Student: The target is a type II toxin-antitoxin system PemK/MazF family toxin from Photobacterium phosphoreum.

Its sequence is: MVSKFDVVLVNLDPSVGKECQKTRPCVVVSPTDLNNKLGTVQIAPLMSAKRGWVFRPVVQNKVESEVAIDQIRAINKTRIIRNLGHLSAEDAEKVQVVLEAFYAR

The starting nanobody is: QVKLQQSGGGLVQPGGSLRLSCAASESIDDIFAWGWYRQAPGNQRELVATIYPKGVTMYADSVKGRFTISRDNAKNTVYLQMNNLEPGDTAVYYCNLATLRAGGNPRDYWGQGTQVTVSS

The predicted pose of the binder on its target:
Amino acid sequence: MVSKFDVVLVNLDPSVGKECQKTRPCVVVSPTDLNNKLGTVQIAPLMSAKRGWVFRPVVQNKVESEVAIDQIRAINKTRIIRNLGHLSAEDAEKVQVVLEAFYAR
Amino acid sequence: QVKLQQSGGGLVQPGGSLRLSCAASESIDDIFAWGWYRQAPGNQRELVATIYPKGVTMYADSVKGRFTISRDNAKNTVYLQMNNLEPGDTAVYYCNLATLRAGGNPRDYWGQGTQVTVSS
């Protein structure tokens, strides 16, 4: 069971280009009901090295991290190593606002 | 085209306050966010505060509780209220207006910068 705004540890290998590589924490951004029905989920990587871009909201996950909305990808659930927890309601709202702005028409 | 005109800034004692303003020359559709950045000599530009169209704000940890970003949509203006200023807040402050639109190029508009100096 993987819920929207869970923080999950993900194996991102193999990767190509300038995308994030290796194992790292990610925020689940796909809807919970869809996650339950599909073999995949959509995730955004957490970055401790902050770029300061307005499309990367800052959340607390042990340390202050940016959510890389610009690097969202679908992954097979088998890539999820373990569930690390869930964003606070405040941080989830920040991510939701930026998702809506990033994908607005 | 669109110009961002900044005002405010200057020299202030530690513990003091300043209010920065940034006005767009025209109304902008498809706003993603207004932001305030700062850059001290020898450092990379740092995002300090952001406000999104629905009114949600975000702040760098170094300024939380001291700085407040706000906007006046009727005046196409964004503000940064800076309280309890510290010497570490000394920098050139830039306003930014970010747009992202379907079918068009993303655009950032930048103000000219204003110096804020906090010293005894």

All structures and binding effects here are computed rather than measured.

The first mutant combines P53R, M58L and P106F. In the binder's CDR2, M58 rests against target P57 and K94, while P53 has no stable contact, nor does P106 in CDR3. Is this a gain or a loss for binding, in your view?

Tutor: A predicted gain, so it becomes the baseline. R53 hydrogen-bonds to the backbone of target A101 and A104, L58 lies against target K94 and V97, and F106 meets target W53 and F55. Among other shifts, binder K54 loses its salt bridge to target E100, while binder D61 gains one to target K94. The hydrogen bonds and aromatic packing plausibly help, but no single mutation can take the credit.

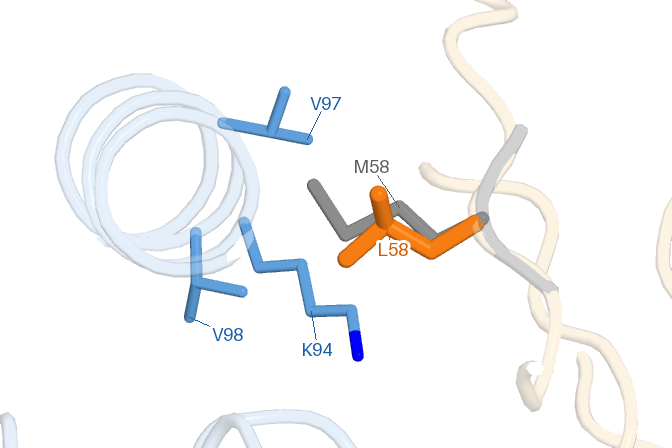
M58L is shown with target K94, V97 and V98, the old binder overlaid on the new pose, with the old side chain gray, the new one orange and target residues blue. The close-ups each come from a single predicted structure, whose polar contacts are dashed; a bond that most other predictions lack is treated as absent in the text.

Student: G104N changes a CDR3 glycine with no lasting target contact. Does it improve binding, or is it a liability?

Tutor: Neither; it's predicted to be neutral, and the baseline stays. The asparagine finds no partner either, which may explain why, although binder L58 loses touch with target V97.

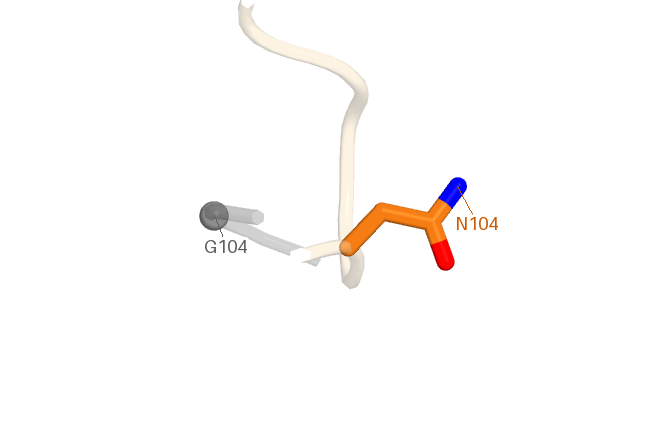
G104N is shown with the old binder overlaid on the new pose and no target residue near enough to draw.

Student: Binder K54 now only grazes target A104 and R105, and T99 in CDR3 has no regular contact. If K54R and T99V went in, would the complex be more or less stable?

Tutor: More stable, by prediction, and both are carried forward. R54 settles against target A104, and binder R53 adds a hydrogen bond to the backbone of target F102. V99 stays out of contact. The pair may seat CDR2 better at the end of the target helix, though their shares are unknown.

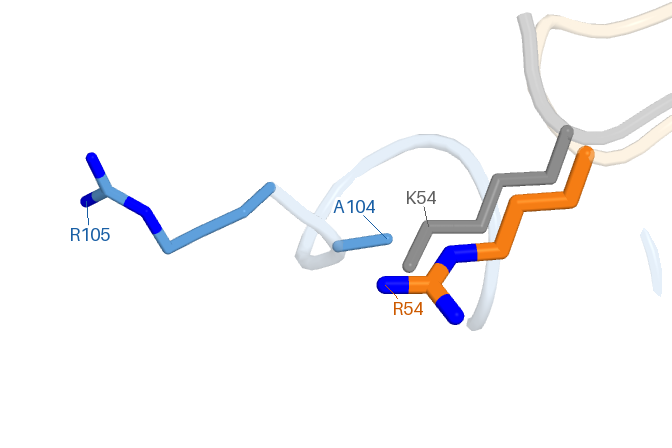
K54R is shown with target A104 and R105.

Student: What about R54K with L100K? Binder R54 leans on target A104, and L100 in CDR3 just brushes target F102. Gain or loss?

Tutor: Seemingly a wash in the predictions, so neither is kept. K54 loses its contact, while K100 hydrogen-bonds to the backbone of target F102. Binder R53 trades its backbone partners for target R105, and binder F106 reaches target F102. The gains and losses may cancel.

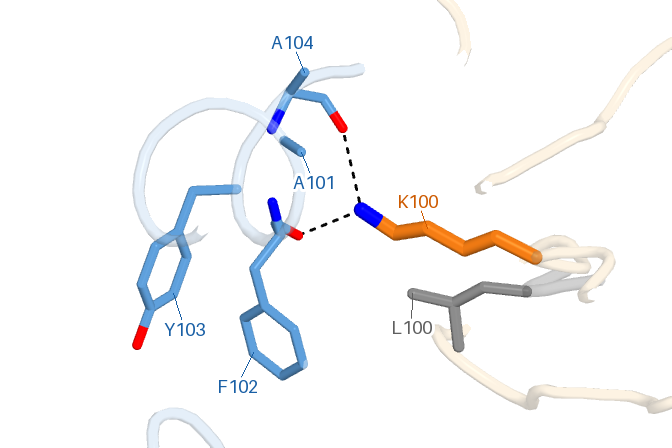
L100K is shown with target A101, F102, Y103 and A104.

Student: V56 in the binder's CDR2 sits against target V97. Does V56A improve binding, or is it a liability?

Tutor: It improves predicted binding and joins the baseline. Alanine still touches V97, and binder Y52 regains a contact with target V98 that the starting design has. Removing valine's branch may let the neighboring tyrosine fit the helix more closely.

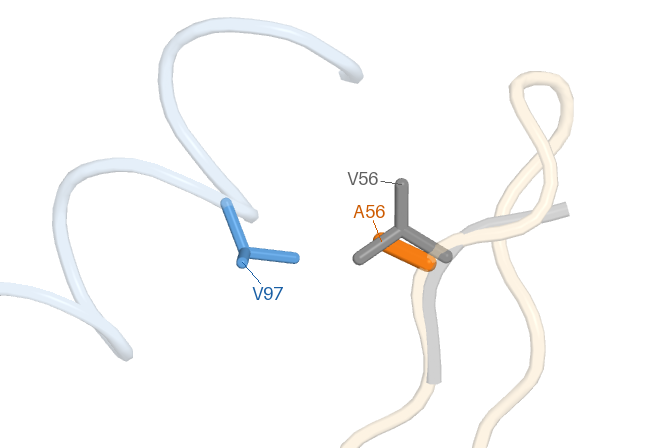
V56A is shown with target V97.

Student: Binder L58 contacts target K94 and V97, and binder L100 contacts target F102. With L58I and L100F, would the complex be more or less stable?

Tutor: About equally stable, as modelled, so the baseline holds. Both replacements keep the same partners, suggesting that these sites accept more than one hydrophobic shape.

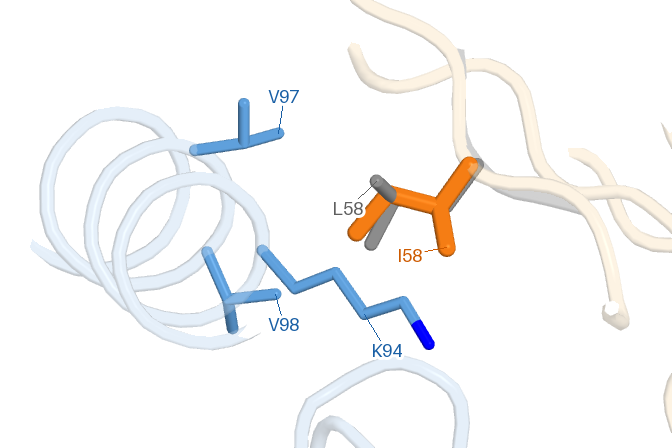
L58I is shown with target K94, V97 and V98.

Student: D30N removes a charge from a CDR1 residue with no settled target contact. Would you call it a gain or a loss?

Tutor: Neither, by prediction, and it isn't adopted. N30 also stays clear of the target, so the charge probably matters little in this pose.

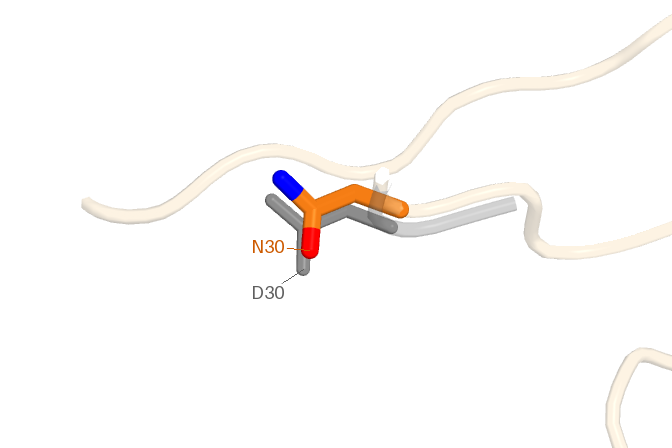
D30N is shown with no target residue close enough to draw.

Student: In CDR1, F32 nestles among target V54, F55, A101 and F102, and binder A33 touches target V54. Does F32I with A33P improve binding, or is it a liability?

Tutor: It's a large predicted liability and is dropped. No reliable bound arrangement emerges, so there are no new contacts to interpret. Isoleucine may fill the ring's space poorly, and proline may distort the loop, but this mutant can't separate those effects.

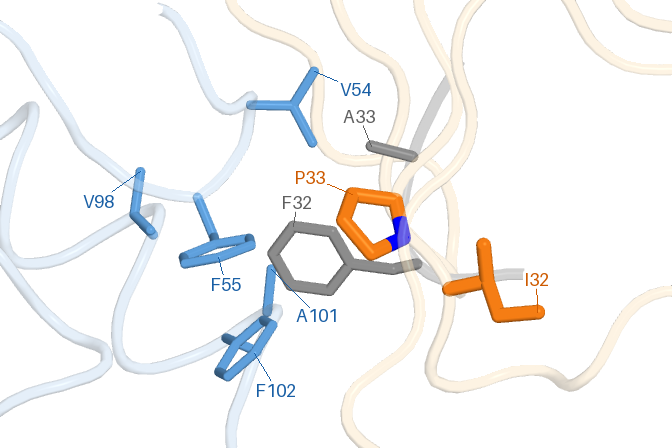
F32I and A33P are shown with target V54, F55, V98, A101 and F102.

Student: F32W changes that same phenylalanine, and R53K changes the arginine bonded to the backbone of target A101, F102 and A104. Would the pair make the complex more or less stable?

Tutor: Far less stable in the predictions, so the baseline stands. Again the binder can't be placed with confidence. Tryptophan may be too bulky, and lysine can't reproduce arginine's spread of hydrogen-bond donors. Either or both could be responsible.

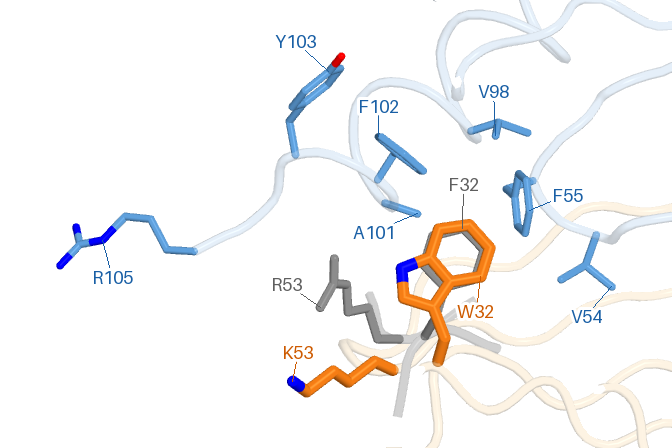
F32W and R53K are shown with target V54, F55, V98, A101, F102, Y103 and R105.

Student: Binder L100 lies against target F102. Is L100M a gain or a loss?

Tutor: A computed wash, so it isn't taken up. Methionine keeps the F102 contact and presumably offers a similar nonpolar surface.

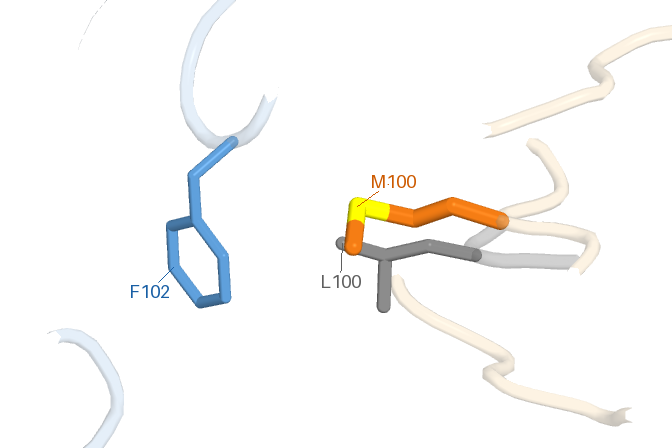
L100M is shown with target F102.

Student: Does L58Q, at the leucine resting on target K94 and V97, help binding or hurt it?

Tutor: It hurts predicted binding, and leucine stays. Glutamine still touches K94 and hydrogen-bonds to its backbone, but loses V97. The new bond probably doesn't repay the cost of taking a polar amide out of water and giving up hydrophobic contact.

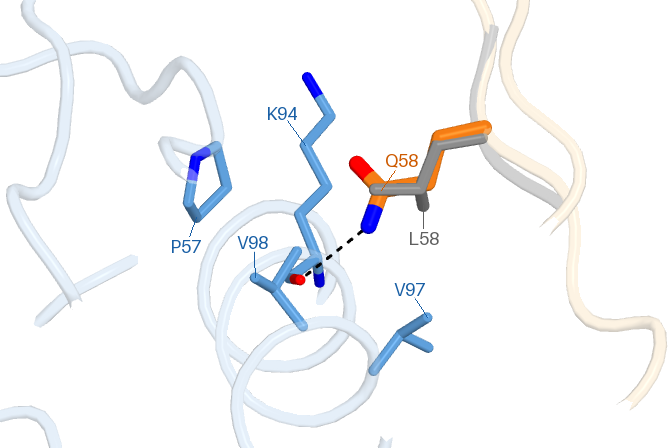
L58Q is shown with target P57, K94, V97 and V98.

Student: Binder R53 bonds to the backbone of target A101, F102 and A104, while binder A56 touches target V97. If R53I and A56R went in, would the complex be more or less stable?

Tutor: About equally stable, as computed, leaving the baseline unchanged. I53 loses those bonds and only skims target R105. R56 keeps the V97 contact and forms salt bridges with target E93 and E100. Target R105 also gains a salt bridge to binder D30 and a hydrogen bond to the backbone of binder I31. These additions may offset the loss at position 53.

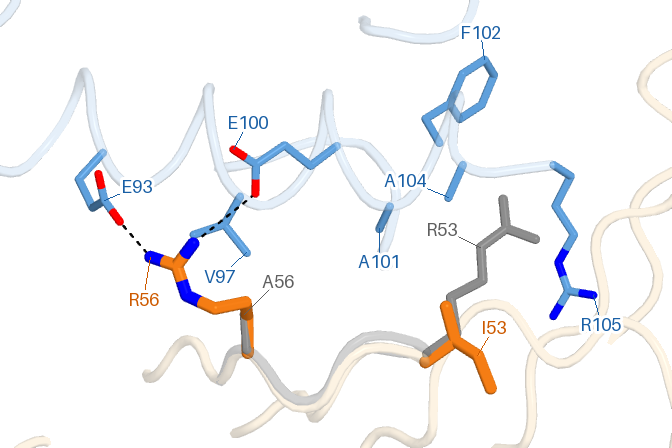
R53I and A56R are shown with target E93, V97, E100, A101, F102, A104 and R105.

Student: Y52 in CDR2 hydrogen-bonds to the backbone of target V54 and lies along target V97, V98 and A101. Binder F106 touches target F55. Is Y52A with F106Q a gain or a loss?

Tutor: A large predicted loss, and both are discarded. The mutant has no trustworthy docked position. Removing both rings probably strips away important packing along with tyrosine's hydrogen bond, though neither mutation is tested alone.

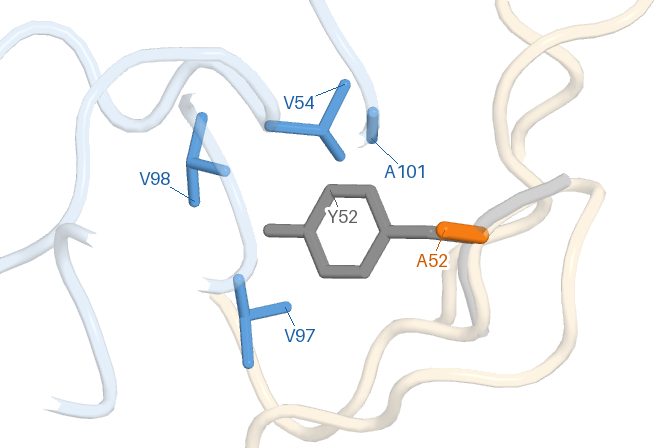
Y52A is shown with target V54, V97, V98 and A101, the mutant overlaid on the earlier design's pose.

Student: Binder A56 touches target V97, and binder L100 touches target F102. Does A56R with L100M improve binding, or is it a liability?

Tutor: It improves modelled binding and becomes the baseline. R56 forms salt bridges with target E93 and E100 while lying against V97, and M100 retains the F102 contact. Since L100M alone is neutral, arginine is the likely contributor. Its stem, unbranched near the backbone, can cover the valine while its positive tip reaches the glutamates.

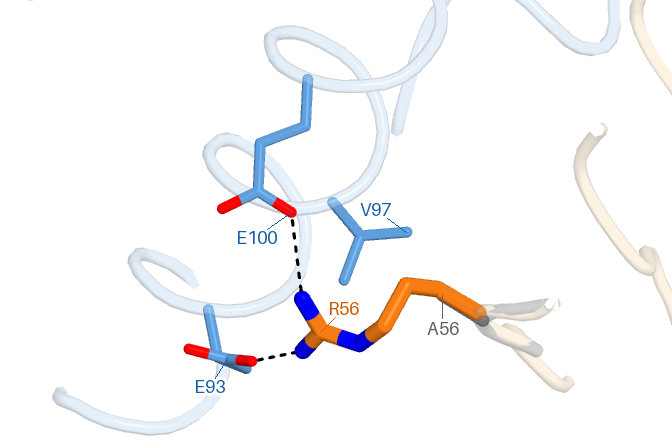
A56R is shown with target E93, V97 and E100.

Student: D108 in CDR3 has no persistent target contact. Would D108E leave the complex more or less stable?

Tutor: About equally stable, by prediction, so aspartate stays. The longer glutamate just grazes target W53, apparently too lightly to matter.

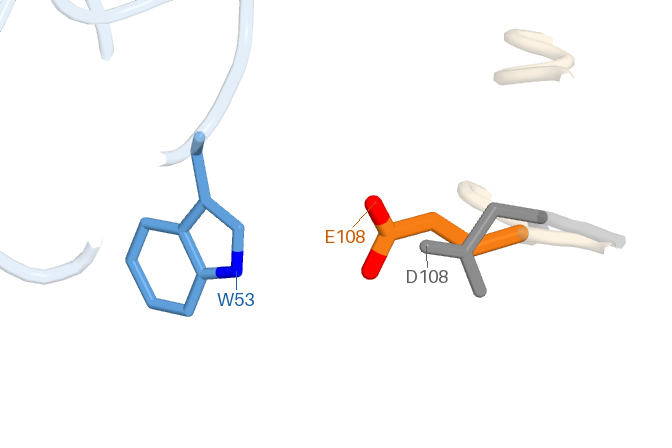
D108E is shown with target W53.

Student: Binder R56 engages target E93, V97 and E100, while A98 in CDR3 scarcely reaches target V54. Is R56A with A98T a gain or a loss?

Tutor: Seemingly neither; predicted binding is similar, and the baseline remains. A56 gives up the salt bridges and most of the V97 contact, and binder Y52 and R53 each lose some contact too. However, T98 presses against target V54, binder M100 reaches target F55, and binder F106 reaches target W53. Better packing on this target loop may compensate for losses along the helix.

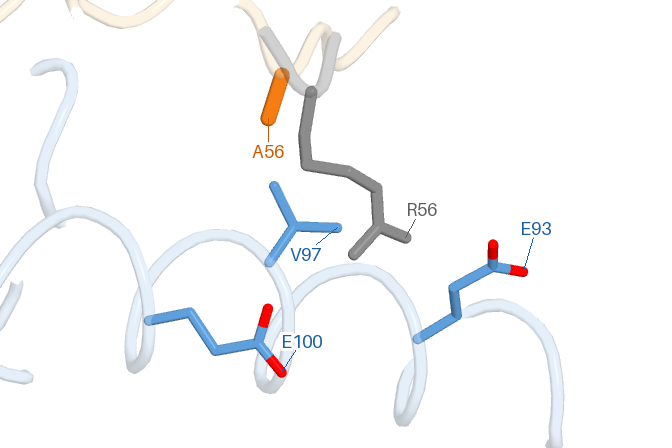
R56A is shown with target E93, V97 and E100.

Student: F32V changes only the binder residue lodged among target V54, F55, A101 and F102. Is it an improvement or a liability?

Tutor: A large liability in the predictions, so phenylalanine stays. Valine keeps only target F55. Binder A33 also loses its packing against target V54, as does binder Y52 against target V54 and V98. This suggests that the ring both spans the target's loop and helix and supports its neighbors' fit.

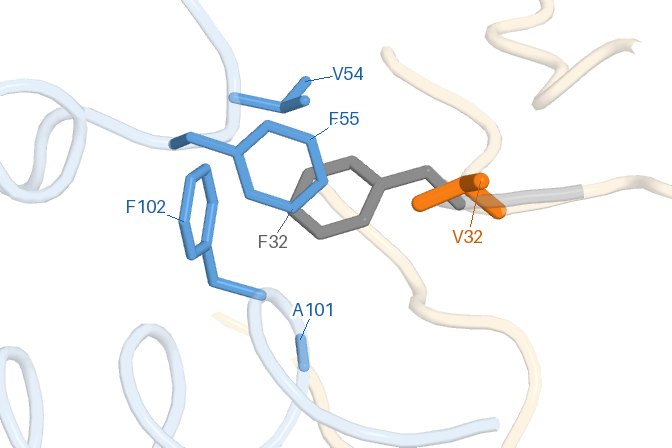
F32V is shown with target V54, F55, A101 and F102.

Student: Which design comes out best overall?

Tutor: The one carrying P53R, K54R, V56R, M58L, T99V, L100M and P106F relative to the start. It is predicted to bind far better than the starting nanobody, with a confidently modelled interface.

Its sequence is: QVKLQQSGGGLVQPGGSLRLSCAASESIDDIFAWGWYRQAPGNQRELVATIYRRGRTLYADSVKGRFTISRDNAKNTVYLQMNNLEPGDTAVYYCNLAVMRAGGNFRDYWGQGTQVTVSS

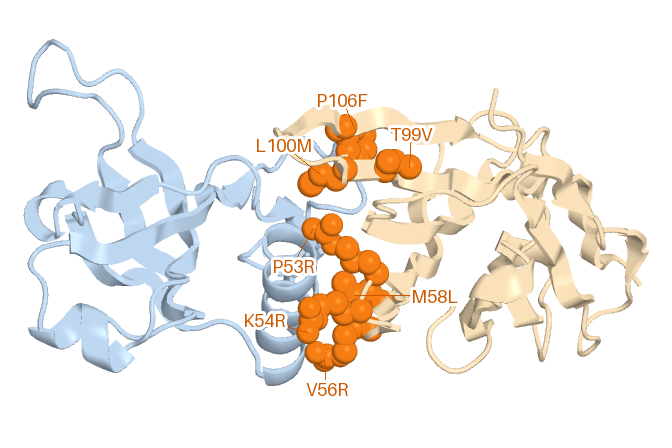
The final complex is shown with the target pale blue, the binder pale orange and side chains that differ from the start as orange spheres.

Student: So what does this target want from a binder?

Tutor: The predictions favor an aromatic core covering the target's loop at V54 and F55 and its helix from V97 to F102. Binder F32 has the clearest support, with Y52 beside it supplying packing and a hydrogen bond, and F106 covering target F55. Binder A33, L47 and T50 surround target V54, while binder Y37 bonds to the backbone of target G52.

Around that core, they favor arginine at binder position 53 for the backbone at the helix's end, and at 56 for target E93 and E100, although other changes can apparently offset losing either. Binder R54 adds contact with target A104. Binder positions 58 and 100 suit hydrophobic side chains with some freedom: leucine or isoleucine at 58, and leucine, methionine or phenylalanine at 100. The substitutions tried at binder 30, 104 and 108 make little difference.

The predictions argue against shrinking F32 or putting glutamine at 58. They also disfavor F32I with A33P, F32W with R53K, and removing the rings at 52 and 106 together.